Nanobody mutations against a Treponema leucine-rich repeat protein

The starting design is a 112-residue nanobody that sits with its CDR2 along a strand of the target, a leucine-rich repeat domain-containing protein from Treponema sp. All structures and outcomes here are computed, and none has been checked by experiment.

Target: ISVLGNEELPVNHLEFIRCPKLEDLEEFPSKFPNLTYLKFDHCKNIKDYSPLAKLKNLEELHIFESAPIADFSFLREMEKLSSVRIFKTKVIASDTTILDEIPAKVELCLTD

Starting design: EVQLVESGGGLVQAGGSLRLSCVASGITIEDNLMAWYRQPPGNERDWVATIKGGILAYADSVKGRFTVSRDNAKNTLYLQMNSLEPEDTATYYCWDENNKIWGQGTLVTVSS

Predicted complex (target, then binder):
Amino acid sequence: ISVLGNEELPVNHLEFIRCPKLEDLEEFPSKFPNLTYLKFDHCKNIKDYSPLAKLKNLEELHIFESAPIADFSFLREMEKLSSVRIFKTKVIASDTTILDEIPAKVELCLTD
Amino acid sequence: EVQLVESGGGLVQAGGSLRLSCVASGITIEDNLMAWYRQPPGNERDWVATIKGGILAYADSVKGRFTVSRDNAKNTLYLQMNSLEPEDTATYYCWDENNKIWGQGTLVTVSS
Repeated sequence: ISVLGNEELPVNHLEFIRCPKLEDLEEFPSKFPNLTYLKFDHCKNIKDYSPLAKLKNLEELHIFESAPIADFSFLREMEKLSSVRIFKTKVIASDTTILDEIPAKVELCLTD
Repeated sequence: EVQLVESGGGLVQAGGSLRLSCVASGITIEDNLMAWYRQPPGNERDWVATIKGGILAYADSVKGRFTVSRDNAKNTLYLQMNSLEPEDTATYYCWDENNKIWGQGTLVTVSS
């Protein structure tokens, strides 16, 4: 995904709004190493959130009306995370105990 | 030749708001990577914000205060600047990455 061209911009805040072509997040850590805020809104086709574990500077993660979350283990590695907001997004994960273990404030609203 | 014309700059007190416009002619900007940059007096031109489709990106210094947007019917790029600080004083430029074209700039002065 080459969303911002090939320039080395100091991107700290990134939002994806209605981006159905966004499926693979593997390149995010290398392209946006200094990211502190990330939002997905109506991004229904993301296949795997686990690459986000490598965003070591991320402070806020917002997942609104986006692809289901199958596993929360990636949050354990995100040491600077202070806020996680998951609204109107299906949670398929069978183990949510990580949400009680991380220091971030977690807000869940799972109503469809 | 493609032209980008910025407007909306001026003098504003700290805490105030301004909305900058960038009207494009000779091209359609709807699908282009468009950006705002600023050049403080005596300094280099710094990236502020980028929009491409539903993707919005911001520099850390302006996150939460500035909003980039586009009106495709008017072929116009906007920058809404809220909670302005004296450090935001600069000439603001519109950039079209696809065509490699700068606007002429519009001066924003924020007084304390």

Numbering runs sequentially along each chain. Binder G54, L56 and Y58 form backbone hydrogen bonds with target I17, E15 and H13, respectively. Binder L33, W47, I55 and A57 cover a hydrophobic patch made of target V3, L4, L9, P10, V11 and F16. From the framework, D60 meets target N12, and K63 meets target H13 and T36. Each mutant is built on the running best, initially this design.

The first mutation is K to E at position 52 in CDR2, where the lysine only grazes target V3. Relative to the running best, it makes the predicted interaction stronger, and E52 is carried forward. The glutamate brushes target I1 and S2, and binder I55 gains contact with target I1. A negative charge may suit the exposed backbone NH groups here, though such light contacts leave the reason uncertain.

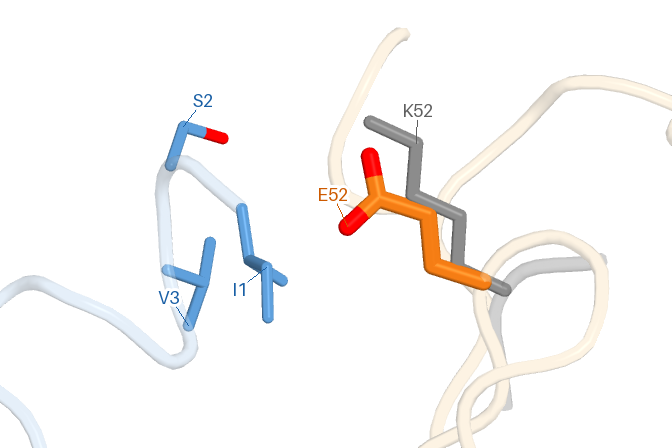
K to E at binder position 52 near target I1, S2 and V3, with the old side chain gray, the new one orange and target residues blue. In every panel, a dashed line is a polar contact in that particular model; the text follows the consensus of the predictions, so the two can differ.

I to L at position 55 changes a CDR2 residue resting on target I1 and F16. With this mutation, predicted affinity falls sharply, and I55 stays. No reliable binding pose emerges. Leucine is the same size but branches farther from the backbone, so shape probably matters as well as hydrophobicity.

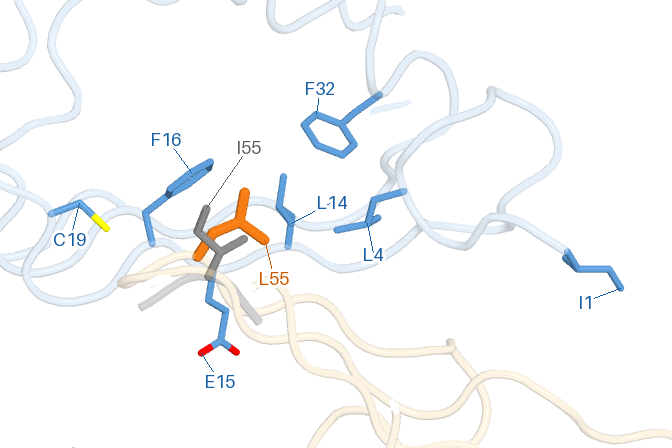
I to L at binder position 55, with target residues including I1, L4 and F16.

E to L at position 52 replaces the glutamate that brushes target I1 and S2. This mutant is likely a much poorer binder than the running best and is dropped. It has no dependable pose, perhaps because leucine offers no polar group to the nearby target backbone.

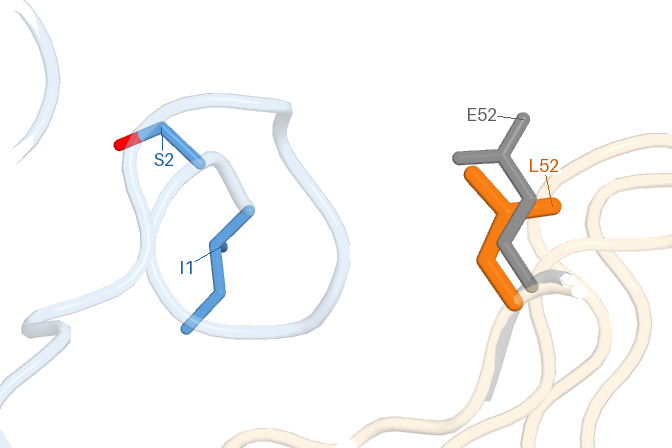
E to L at binder position 52, beside target I1 and S2.

E to D at position 52 shortens that same side chain next to target I1 and S2. The predicted interaction is neither stronger nor weaker, so E52 remains. The aspartate grazes target L4, while binder L56 gains target I17 and binder I55 loses target I1. The acidic group seems to count for more than its exact reach.

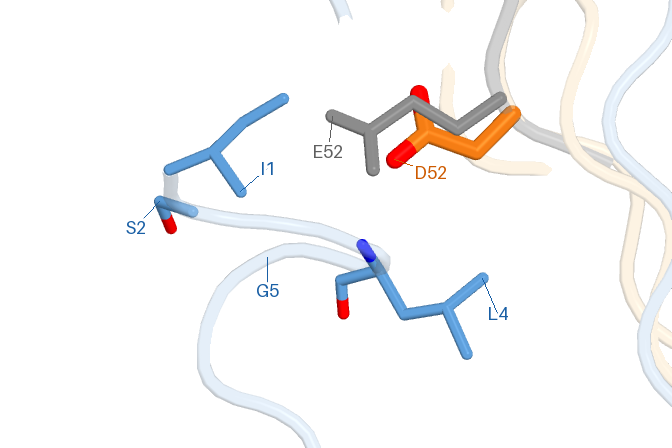
E to D at binder position 52, with target I1, S2, L4 and G5.

L to S at position 56 alters a CDR2 residue that lies against target E15 and pairs with its backbone. Predicted affinity drops steeply, and the mutant is set aside. It cannot be placed on the target with confidence. Serine can make the same backbone bond, so the lost side-chain packing is the likely cause.

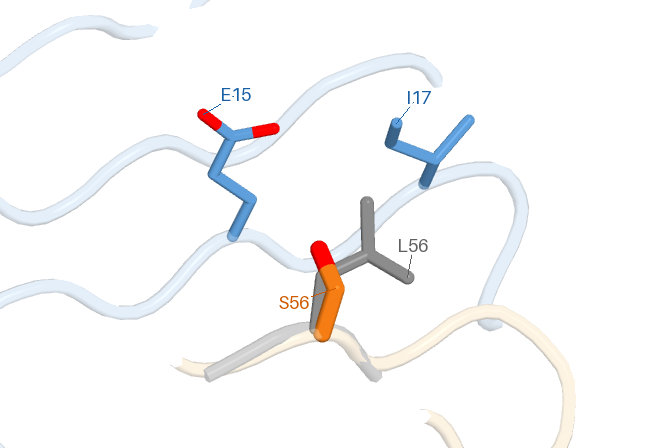
L to S at binder position 56, beside target E15 and I17.

L to Y at position 56 puts an aromatic ring in place of the leucine on target E15. This is likely a better binder, and it becomes the running best. Y56 keeps both contacts with target E15 and also covers target I17. Binder E52 gains a hydrogen bond to the backbone of target L4, while binder I55 loses target I1. The broad ring plausibly shields more of the strand than leucine or serine can.

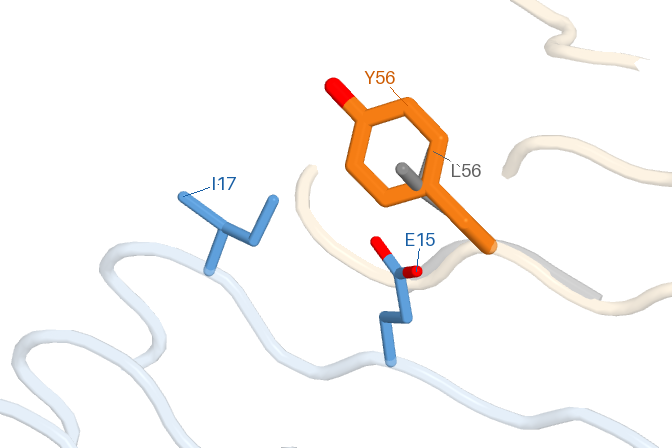
L to Y at binder position 56, beside target E15 and I17.

G to D at position 54 adds a side chain where CDR2 pairs with the backbone of target I17. It makes the predicted interaction far weaker, so G54 is retained. No convincing pose is found. The loop may need a backbone conformation that glycine adopts more easily than other residues.

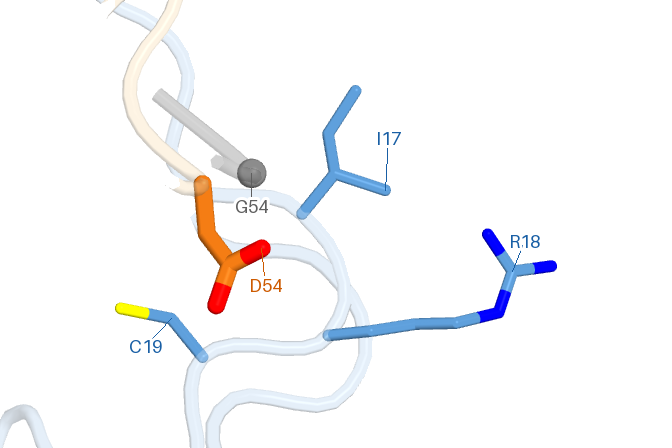
G to D at binder position 54, near target I17, R18 and C19.

Y to M at position 58 removes a CDR2 ring that lies on target H13, at a residue now bonded to the backbones of target N12 and H13. Modelled affinity falls a long way, and Y58 stays. The mutant has no trustworthy pose. Flexible methionine probably cannot replace a flat ring against the histidine.

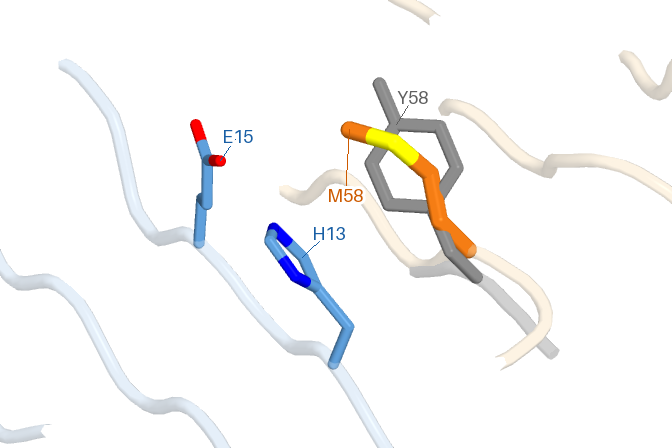
Y to M at binder position 58, with target H13 and E15.

E to Y at position 52 replaces a glutamate that now touches target L4 and hydrogen-bonds to its backbone. The mutant is likely a far poorer binder and is discarded. Its placement is unresolved. With glutamate and aspartate ahead of lysine, and leucine and tyrosine faring badly, the site appears to prefer an acid to hydrophobic bulk.

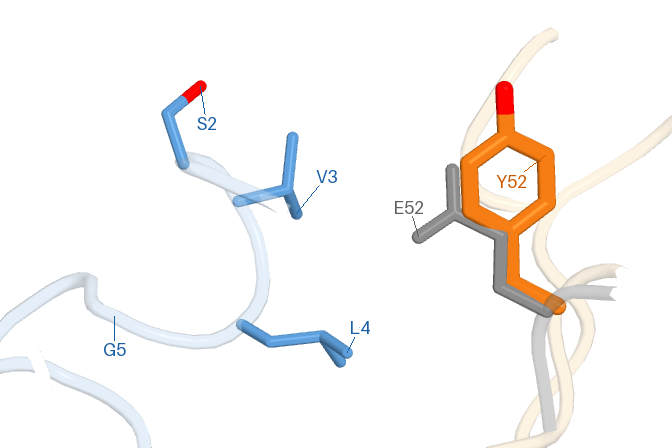
E to Y at binder position 52, with target S2, V3, L4 and G5.

A to D at position 57 changes a small CDR2 residue tucked against target L4 and V11. The predicted interaction becomes much weaker, and A57 is kept. No firm pose results, probably because burying a charge among hydrophobic side chains is costly.

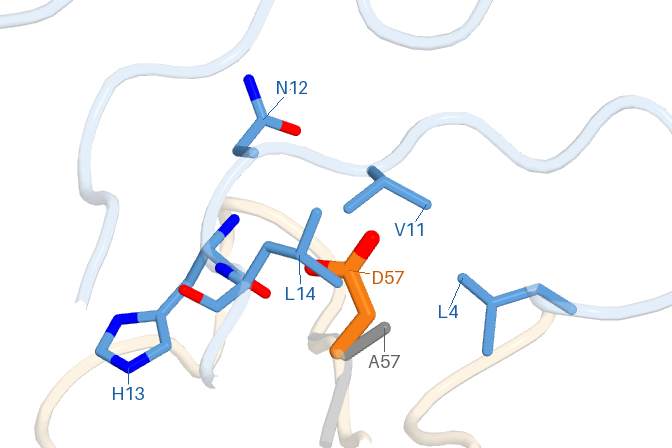
A to D at binder position 57, laid onto the earlier design's pose, with target L4 and V11 through L14.

L to S at position 33 shrinks a CDR1 residue in contact with target L4. Predicted affinity rises, and S33 joins the running best. The serine makes no lasting target contact, and binder E52 loses its hydrogen bond to target L4, so that bond appears dispensable. The contacts do not explain the gain.

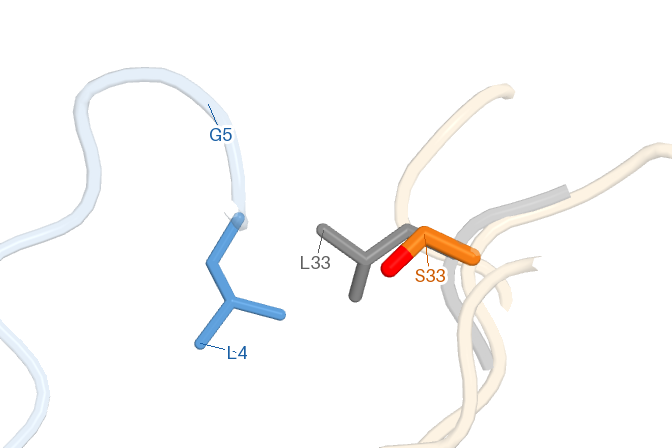
L to S at binder position 33, near target L4 and G5.

N to H at position 32 changes a CDR1 residue with no regular target contact. This mutant is likely on par with the running best, which keeps N32. The histidine also stays clear of the target, which probably explains the indifference.

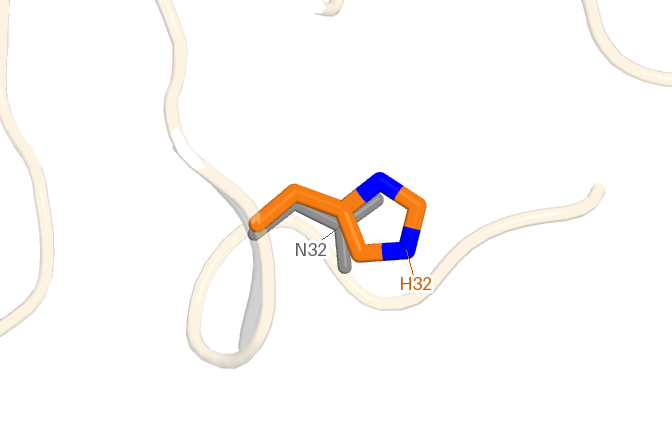
N to H at binder position 32, with no target residue close enough to draw.

T to D at position 50 alters a CDR2 residue that lightly touches target L4 and L9. It makes the computed interaction far weaker and is not adopted. The aspartate grazes target V3 and L9, while binder E52, I55 and A57 lose contact with target L4, V3 and V11, respectively. A charge beside the hydrophobic patch seems to unsettle the surrounding packing.

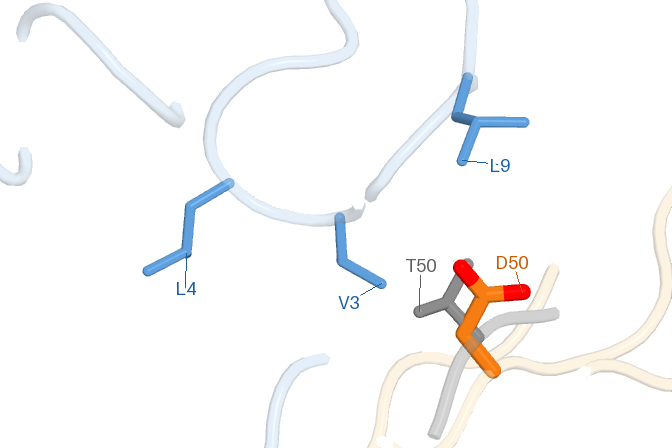
T to D at binder position 50, with target V3, L4 and L9.

A to G at position 57 removes the methyl group resting on target V11. Predicted affinity falls sharply, so A57 remains. Glycine only skims target L4, H13 and L14. Binder E52 loses target L4, I55 loses target V3, and Y58 loses its backbone bond to target N12. Taken with the aspartate result, this suggests a need for a small nonpolar side chain, which may also steady the binder's strand.

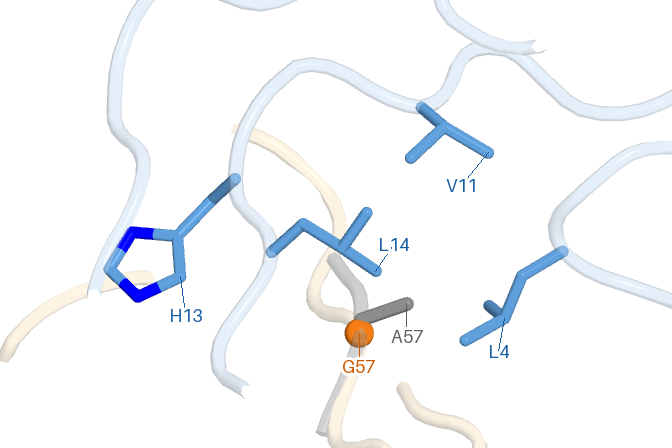
A to G at binder position 57, with target L4, V11, H13 and L14.

I to F at position 55 enlarges a residue now nestled among target V3, L4 and F16. The mutant is likely a much poorer binder, and I55 is retained. As with leucine, no reliable pose appears, suggesting that this pocket fits isoleucine's particular shape.

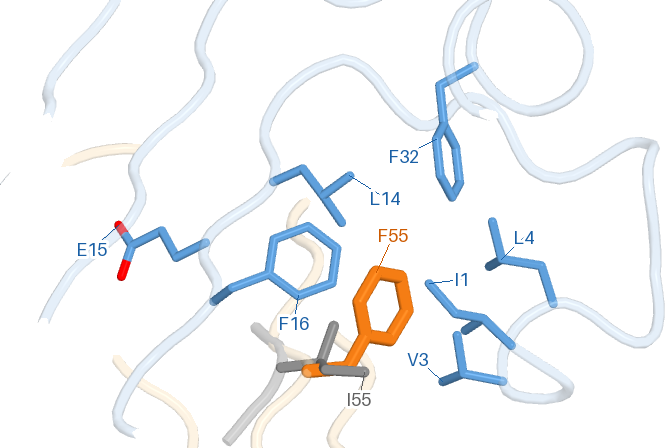
I to F at binder position 55, with target residues including V3, L4 and F16.

G to S at position 54 places a small polar side chain at the backbone pairing with target I17. The predicted interaction is far weaker, and G54 stays. Serine keeps the pairing, adds hydrogen bonds to the backbones of target I17 and R18, and touches target C19. Binder E52 bonds to the backbone of target V3, but E52, I55 and A57 lose their packing on target L4, V3 and V11. As aspartate also fares badly, a side chain here may distort the loop at a cost that extra hydrogen bonds do not repay.

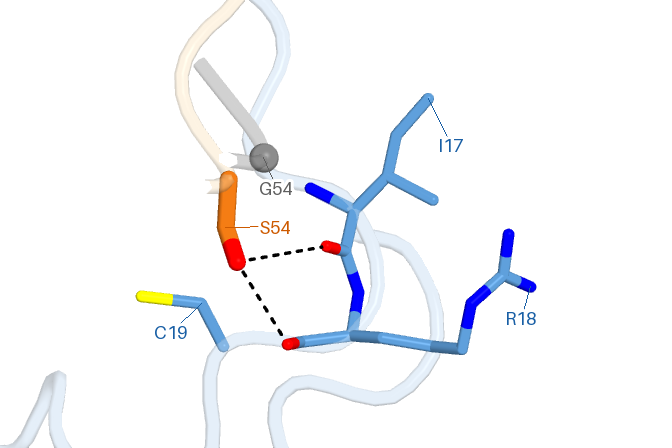
G to S at binder position 54, near target I17, R18 and C19.

The best design overall carries L to S at position 33, K to E at position 52 and L to Y at position 56. It is predicted to bind far better than the starting design, with a confidently modelled interface.

Final design: EVQLVESGGGLVQAGGSLRLSCVASGITIEDNSMAWYRQPPGNERDWVATIEGGIYAYADSVKGRFTVSRDNAKNTLYLQMNSLEPEDTATYYCWDENNKIWGQGTLVTVSS

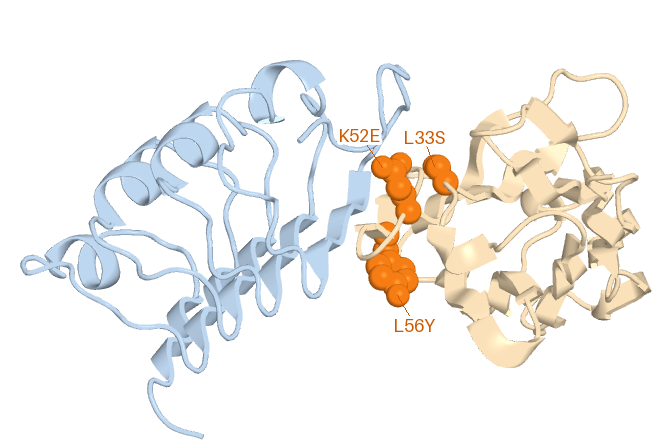
The final complex, with the target pale blue, the binder pale orange and side chains that differ from the start as orange spheres.

The predictions favor a binder whose CDR2 pairs with the target strand from N12 to I17 while covering the neighboring hydrophobic patch. On the binder, that means glycine at 54, isoleucine at 55 against target V3, L4 and F16, alanine at 57 against target V11, and tyrosines at 56 and 58 over target I17 and H13. An acid is preferred at 52, and serine over leucine at 33. Binder W47, D60 and K63 keep their supporting roles but are untested, as is CDR3 residue E97, which lies against the like-charged target E7.

The predictions disfavor aspartate at binder positions 50 and 57, hydrophobic bulk at 52, either side chain tried at 54, leucine or phenylalanine at 55, and smaller replacements at 56 through 58. Added hydrogen bonds appear to be a poor trade when they cost packing on the target's hydrophobic patch.